The binder covers an exposed strand of its target and the helical surface beside it. That target is a fluoroacetyl-CoA-specific thioesterase-like domain-containing protein from candidate division NC10, possibly a single domain of it. All complexes here are computed models, and all binding outcomes are predictions drawn from them rather than measurements.

Target sequence: MSLYEGMTFGNAWRVTGTEAADRHGNPFVHVLTTPVVVEWMEEVATAGVQPHLSEGQGTVGSVVKMTHLAPTPIGLMVKVVAKLTHIDGRRLTFRIEAFDEVEKIAECRHERVIVDLTRFHEKAEKKVGGASRGDSADRPSEFA

Starting minibinder, 64 residues: MKLLLMSIERRLDEETGKFTVTLYFQDVNDPSKKYRYTEIRDDGEIPPFDPEIPDESKLEEIEQ

Predicted structure:
């Protein structure tokens, strides 16, 4: 593992209709939705640390505490910056901020846990109690 | 009643593999009125919630 406290990771997205679409078809939603901002924040942290992990490892998002501070209309760019503030064994703590072209729009305290992806998948399968269920090693992941 | 989604908390229970998701709202017309909605989920996704037509039976008013 080559992670160290103080590392930063970043990405940027343009707000489109997909990121602003109403989940129930409300035609008046023209701003970036809060769940999308959370998704972007997690993606920055996940993608940022992944190259520093051993083969077969990934991370699981264990804590999100996010506040959405300001609206952003369709067409603007949003920049997300994640800072790795603390490392405690396999537990990683981030401070994540998002900015549109005008101002800071969101902040988040985020925690991720480094896991062996095969072992993590096997542990989850045992909790559903399916000894008669033959699962492969592949699975959809909410770790992105 | 119209609500503004102000913040999201999500926490993974590593023992159960389940996520507790809490949404925090403020009344658009009265910022002193704040509410939360909590749901336990298997997948960690942010639950759908219609902030313009909220199901008030699922909201918990929170004190300042």
């Amino acid at each position: 593992m080559s992670l160290y406290e103080g590392m930063t990771f970043g990405n940027a997205w343009r707000v489109t209709g997909t990121e602003a679409a109403d989940r129930h078809g409300n035609p008046f939603v023209h701003v970036l939705t809060t769940p999308v901002v959370v998704e972007w924040m997690e993606e920055v942290a996940t993608a940022g640390v992944q190259p520093h992990l051993s083969e077969g490892q990934g991370t699981v998002g264990s804590v999100v505490k996010m506040t959405h501070l300001a609206p952003t209309p369709i067409g603007l760019m949003v920049k997300v910056v994640a800072k790795l503030t603390h490392i405690d064994g396999r537990r990683l703590t981030f401070r994540i901020e998002a900015f549109d072209e005008v101002e800071k729009i969101a902040e988040c305290r985020h925690e991720r846990v480094i896991v062996d992806l095969t072992r993590f998948h096997e542990k989850a399968e045992k909790k559903v109690g399916g000894a008669s269920r033959g699962d492969s090693a592949d699975r959809p992941s909410e770790f992105a | 009643m119209k609500l503004l989604l102000m913040s999201i908390e999500r926490r993974l229970d590593e023992e159960t593999g389940k996520f507790t998701v809490t949404l925090y709202f403020q009344d658009v017309n009265d910022p002193s009125k704040k509410y939360r909605y909590t749901e336990i989920r298997d997948d960690g996704e942010i639950p759908p919630f219609d902030p313009e037509i909220p199901d008030e039976s699922k909201l918990e008013e929170i004190e300042q």

The binder's first strand pairs with the target's strand through backbone hydrogen bonds: binder Met6, Ile8, Arg10 and Leu12 meet target His68, Met66, Val64 and Ser62, respectively. Other contacts come from side chains on this strand and in the binder's loops. Each candidate makes substitutions in the baseline, the best binder so far, and is compared with it.

What happens with lysine in place of Arg11, on the first strand?

Prediction: The substitution is neutral, and the baseline stays. Arginine sits near the like charge of target Lys65, whereas lysine only grazes target Ser62 and Val63, and the binder shifts. Easing that apparent repulsion brings no net gain.

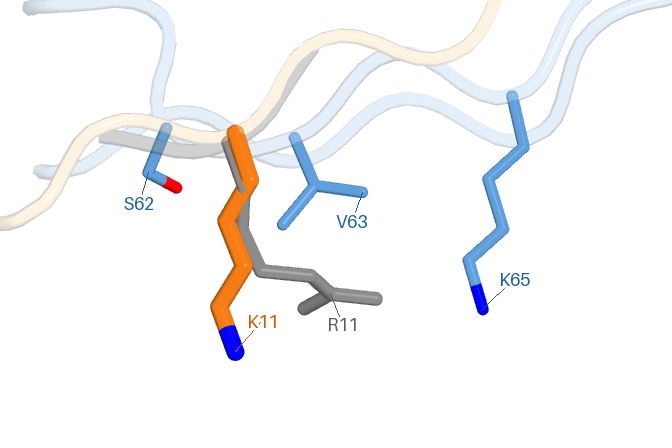
Lysine (orange) in place of binder Arg11 (gray), with target Ser62, Val63 and Lys65 in blue. In every panel, a dashed line is a polar contact in that particular model; some don't hold up in repeat predictions, and the text doesn't count them.

How does valine fare in place of Arg10, on the same strand?

Prediction: It comes out far behind. Arginine forms a salt bridge with target Glu42 and rests against target Val64; with valine, the binder cannot be placed reliably. Valine generally suits strands, but it probably lacks the reach and positive charge needed here.

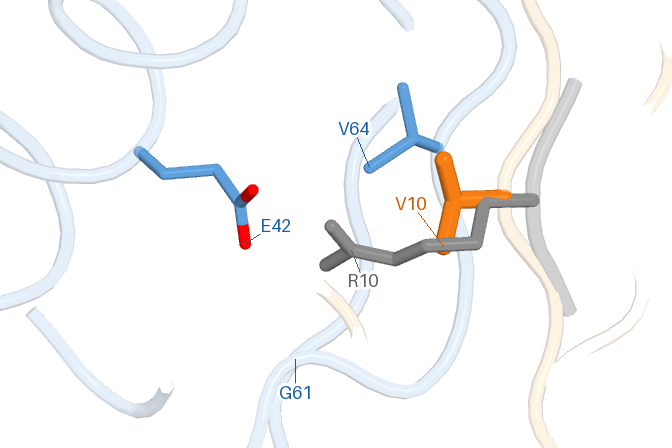
Valine in place of Arg10, overlaid on the baseline pose, with target Glu42, Gly61 and Val64.

What follows from valine in place of Ile8 and asparagine in place of Glu9, both on the first strand?

Prediction: The pair is strongly deleterious. In a shifted pose, the smaller valine keeps the backbone bond to target Met66 but loses isoleucine's packing against target Thr34. Asparagine still lies against target Lys65, without glutamate's complementary charge. Either loss could contribute.

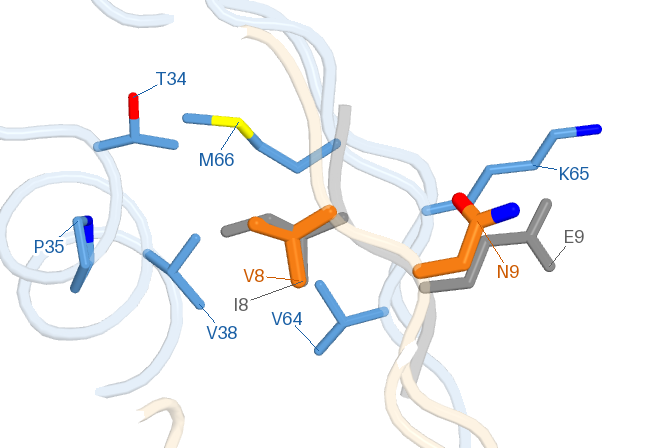
Valine in place of Ile8 and asparagine in place of Glu9, with target Thr34, Lys65 and Met66.

What about isoleucine in place of both Phe19, on the second strand, and Asp50, in a loop?

Prediction: This candidate falls behind. Binder position 19 loses its light touch on target Gly61. Ile50 settles against target Pro35, where aspartate had no lasting contact, but the binder moves and its Ile46 leaves that proline. The new hydrophobic contact may merely displace an existing one, though the substitutions' effects cannot be separated.

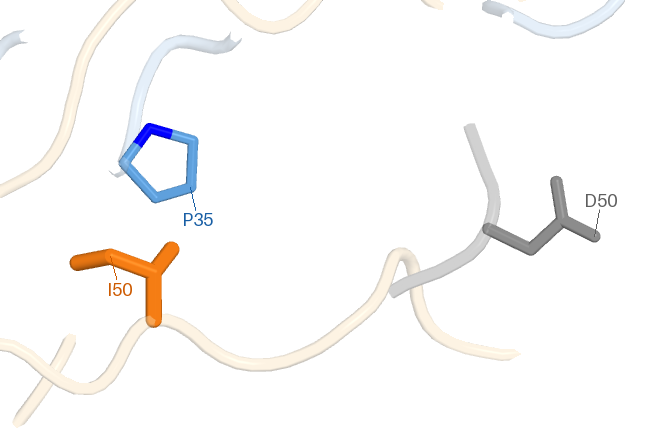
Isoleucine in place of Asp50 with target Pro35, the baseline binder overlaid on the new pose.

How does the first strand respond to glycine in place of Arg11?

Prediction: The effect is severely deleterious. The like charge near target Lys65 disappears, and glycine just brushes target Ser62. As the pose changes, binder Phe49 gains target Pro35, but binder Leu12 loses its backbone bond and packing with Ser62, and binder Glu14 loses its salt bridge to target Arg91. Glycine's flexibility plausibly loosens this end of the strand.

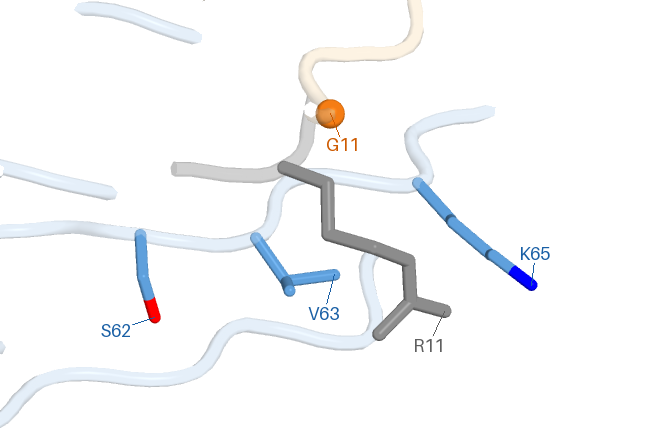
Glycine in place of Arg11, with target Ser62, Val63 and Lys65.

What does tyrosine do in place of Glu14, in the loop after that strand?

Prediction: It comes out behind. The salt bridge to target Arg91 gives way to packing against target Ala144, and the binder repositions. The aromatic contact seems a poor exchange for paired charges.

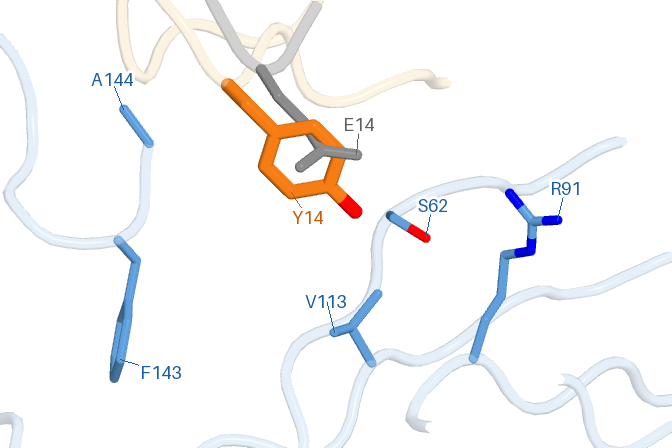
Tyrosine in place of Glu14, with target Arg91, Phe143 and Ala144.

How does a candidate fare with asparagine in place of Glu9 and phenylalanine in place of Glu14?

Prediction: It trails the baseline by a wide margin, and no dependable pose emerges. These glutamates meet target Lys65 and Arg91 in the baseline, so removing both negative charges probably spoils the match to those basic residues. The share due to each is unknown.

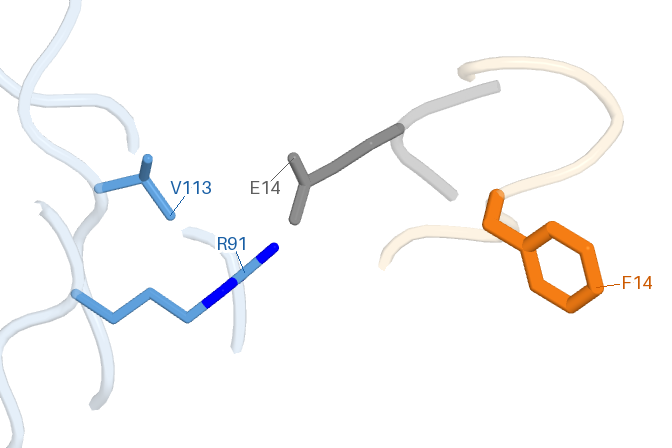
Phenylalanine in place of Glu14, overlaid on the baseline pose, with target Arg91 and Val113.

What is the effect of tryptophan in place of Ser7, on the first strand?

Prediction: Tryptophan is strongly deleterious. Serine fits against target Thr67, whereas the candidate's position on the target is uncertain. The bulky ring may crowd the paired strands.

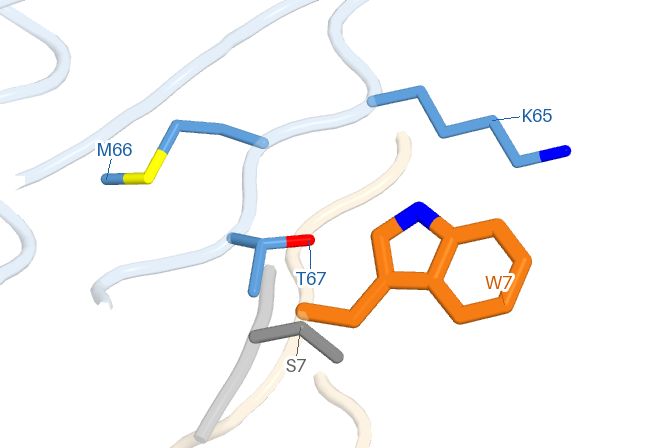
Tryptophan in place of Ser7, with target Lys65, Met66 and Thr67.

What happens with lysine in place of Arg10?

Prediction: Lysine is beneficial and enters the baseline. It preserves the salt bridge to target Glu42, along with the backbone bond and packing at target Val64. The pose adjusts, and binder Ile8 gains packing against target Pro35. Unlike valine, lysine retains length and charge, and its slimmer tip may let the strand settle better than arginine does.

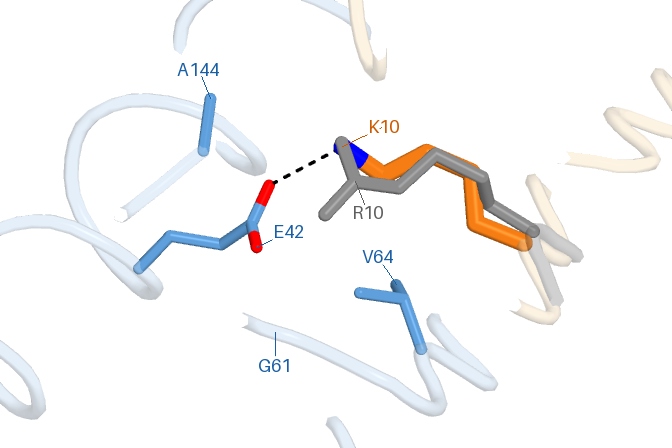
Lysine in place of Arg10, with target Glu42, Gly61, Val64 and Ala144.

What comes of serine in place of Gly44 and asparagine in place of Pro48, both loop positions?

Prediction: The pair comes out ahead, and both join Lys10 in the baseline. Neither original residue holds a steady contact; serine now grazes target Glu142, while asparagine remains unengaged. These contacts do not explain the gain, and neither substitution can be credited alone.

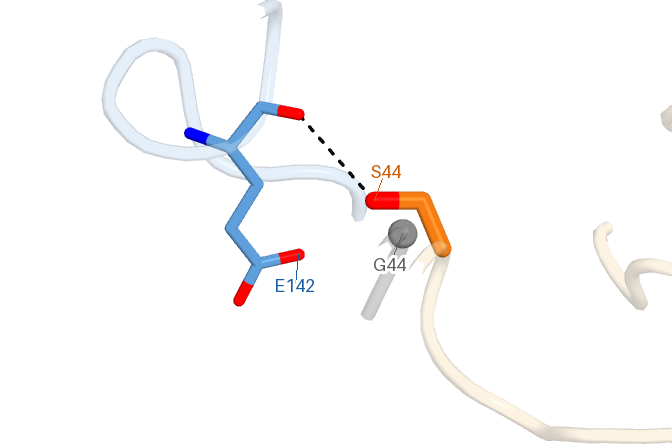
Serine in place of Gly44, with target Glu142.

How about tyrosine in place of Phe19, with valine in place of the loop residue Pro51?

Prediction: The combination is deleterious. Tyrosine skims target Val60 as well as Gly61, and valine reaches target Ala21, where proline had no stable contact. In the altered pose, binder Leu5 gains a backbone hydrogen bond to target Arg23, and binder Arg11 and Ile46 lean on target Val63 and Val38, respectively. Binder Ile8 loses its packing against Val38, which may outweigh those additions.

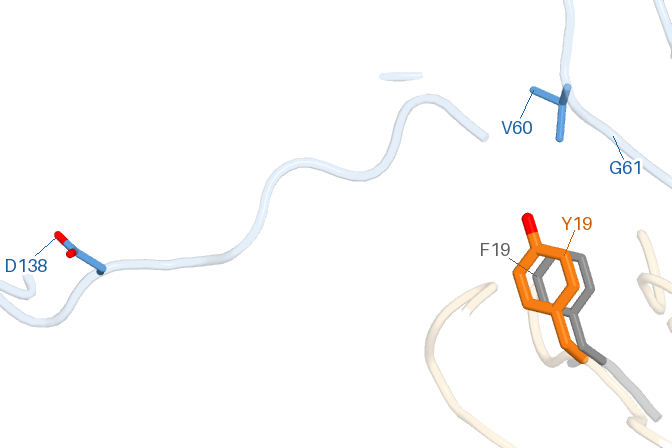
Tyrosine in place of Phe19, with target Val60, Gly61 and Asp138.

What does leucine do in place of the loop residue Ile46?

Prediction: Leucine falls behind. Both side chains rest on target Pro35, so the contacts leave the difference unexplained. Isoleucine's branching near the backbone may better suit this loop or the proline ring.

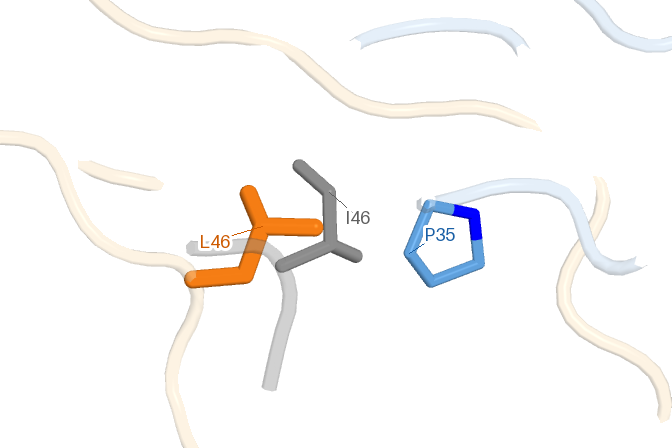
Leucine in place of Ile46, with target Pro35.

What if proline in place of Glu45 accompanies leucine in place of Ile46?

Prediction: This candidate is deleterious too. Leucine keeps target Pro35, and proline brushes target Glu39, where glutamate had no steady partner. The binder shifts: its Ser7 trades packing against target Thr67 for a hydrogen bond to the backbone of target Met66, while its Asn48 and Asp50 gain hydrogen bonds to target Thr33 and Thr34. Because leucine alone also falls behind, proline's own effect is unclear.

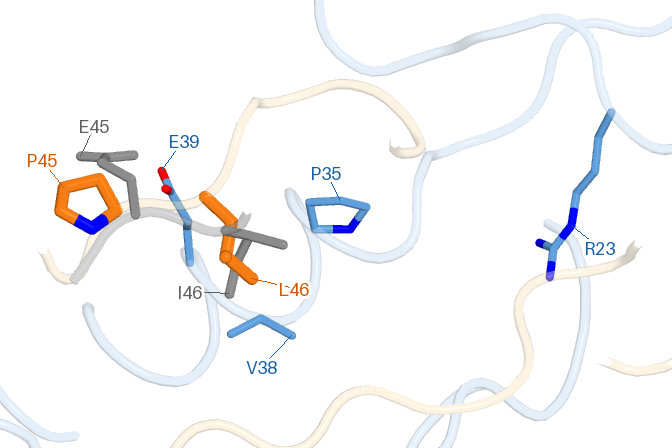
Proline in place of Glu45 and leucine in place of Ile46, with target Pro35, Val38 and Glu39.

How does valine in place of Pro51 fare alone?

Prediction: It comes out behind. Valine again gains target Ala21 and the pose moves, bringing binder Arg11, Ile46 and Asn48 against target Val63, Val38 and Pro35, respectively. Binder Ile8 again loses Val38. The repetition suggests that proline supports an arrangement worth more than the added contacts.

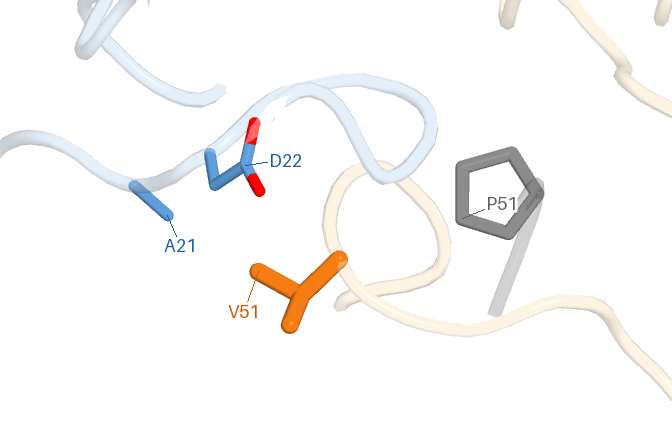
Valine in place of Pro51 with target Ala21 and Asp22, the baseline binder overlaid on the new pose.

And tyrosine in place of Phe19 alone?

Prediction: Tyrosine is neutral and is not kept. The ring still grazes target Gly61 and adds a faint touch on target Arg139, so its hydroxyl appears tolerated. This points to valine as the liability when the two are combined.

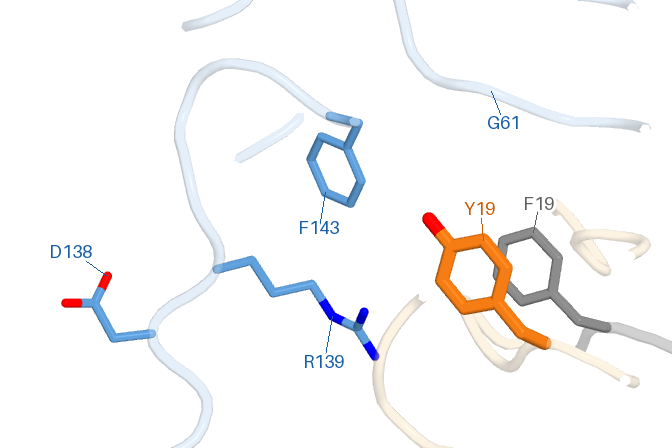
Tyrosine in place of Phe19, with target Gly61, Asp138, Arg139 and Phe143.

What follows from serine in place of Asp43, in a loop?

Prediction: The candidate is about level with the baseline, which stands. Neither residue engages the target steadily, so the charge here probably matters little.

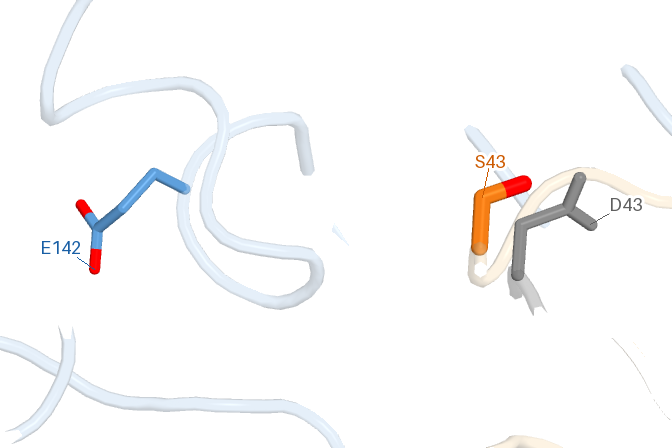
Serine in place of Asp43, with target Glu142.

What is the effect of alanine in place of Glu9?

Prediction: Alanine comes out far behind. Glutamate lies along target Lys65, while the alanine candidate has no reliable placement. Together with both asparagine-containing candidates at this position, this suggests that glutamate's length, charge or both matter.

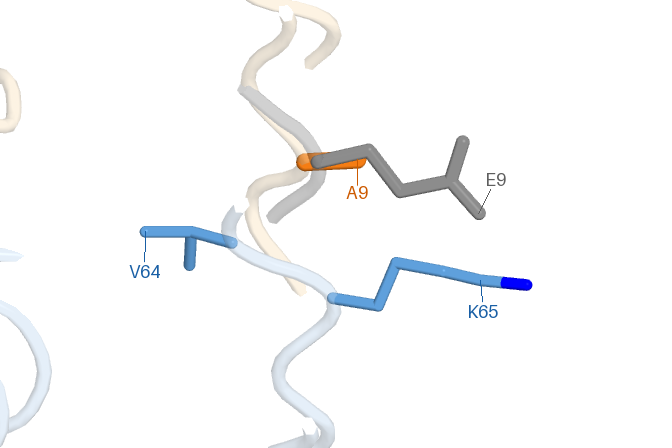
Alanine in place of Glu9, overlaid on the baseline pose, with target Val64 and Lys65.

How does asparagine fare in place of Arg11?

Prediction: It is neutral, leaving the baseline unchanged. Arginine in this baseline only skims target Ser62 and Val63, and asparagine does likewise. Since lysine is also tolerated and glycine is not, having a side chain that restrains the backbone seems more important than charge.

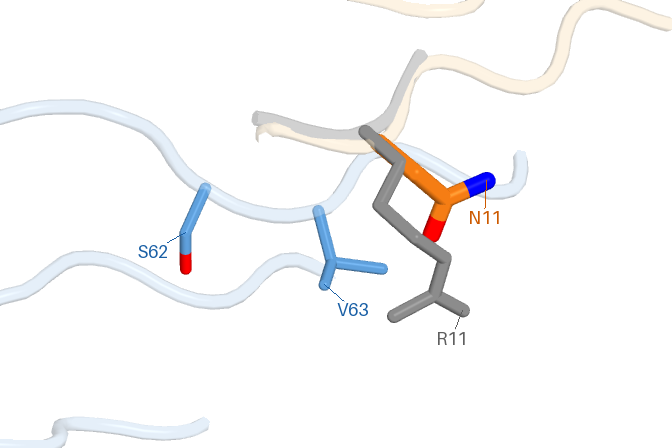
Asparagine in place of Arg11, with target Ser62 and Val63.

The best design overall carries lysine in place of Arg10, serine in place of Gly44 and asparagine in place of Pro48. It comes out ahead of the start in the prediction, with a confidently modeled interface.

Final sequence: MKLLLMSIEKRLDEETGKFTVTLYFQDVNDPSKKYRYTEIRDDSEIPNFDPEIPDESKLEEIEQ

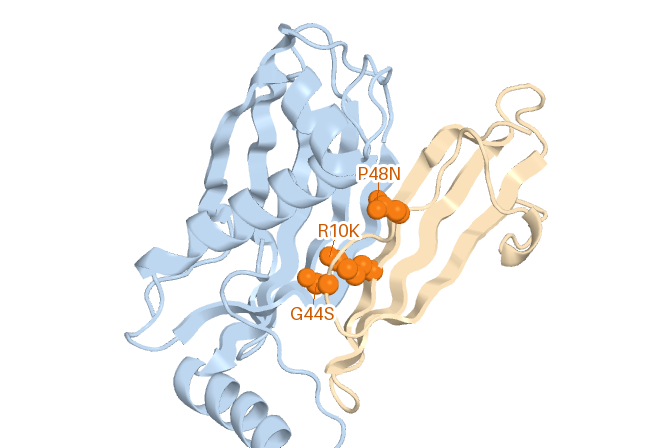
The whole final complex, with the target pale blue, the binder pale orange and side chains that differ from the start as orange spheres.

For this target, the predictions favor a binder strand whose positions 6, 8, 10 and 12 pair with the backbone of target His68, Met66, Val64 and Ser62. Around that pairing they favor complementary charges: a long positive side chain at binder position 10, preferably lysine, for target Glu42, and glutamates at 9 and 14 for target Lys65 and Arg91. Hydrophobic side chains cover the helical surface, with binder Ile8 against target Thr34, Pro35 and Val38, binder Leu5 against Thr34, and binder Ile46, in preference to leucine, against Pro35. In the binder's loops, Ser44 and Asn48 are favored as a pair, and Pro51 over valine.

The predictions argue against tryptophan at binder position 7, glycine at 11, and removing the charges at 9, 10 or 14. They also disfavor candidates that add loop contacts while losing the packing of binder Ile8 or Ile46.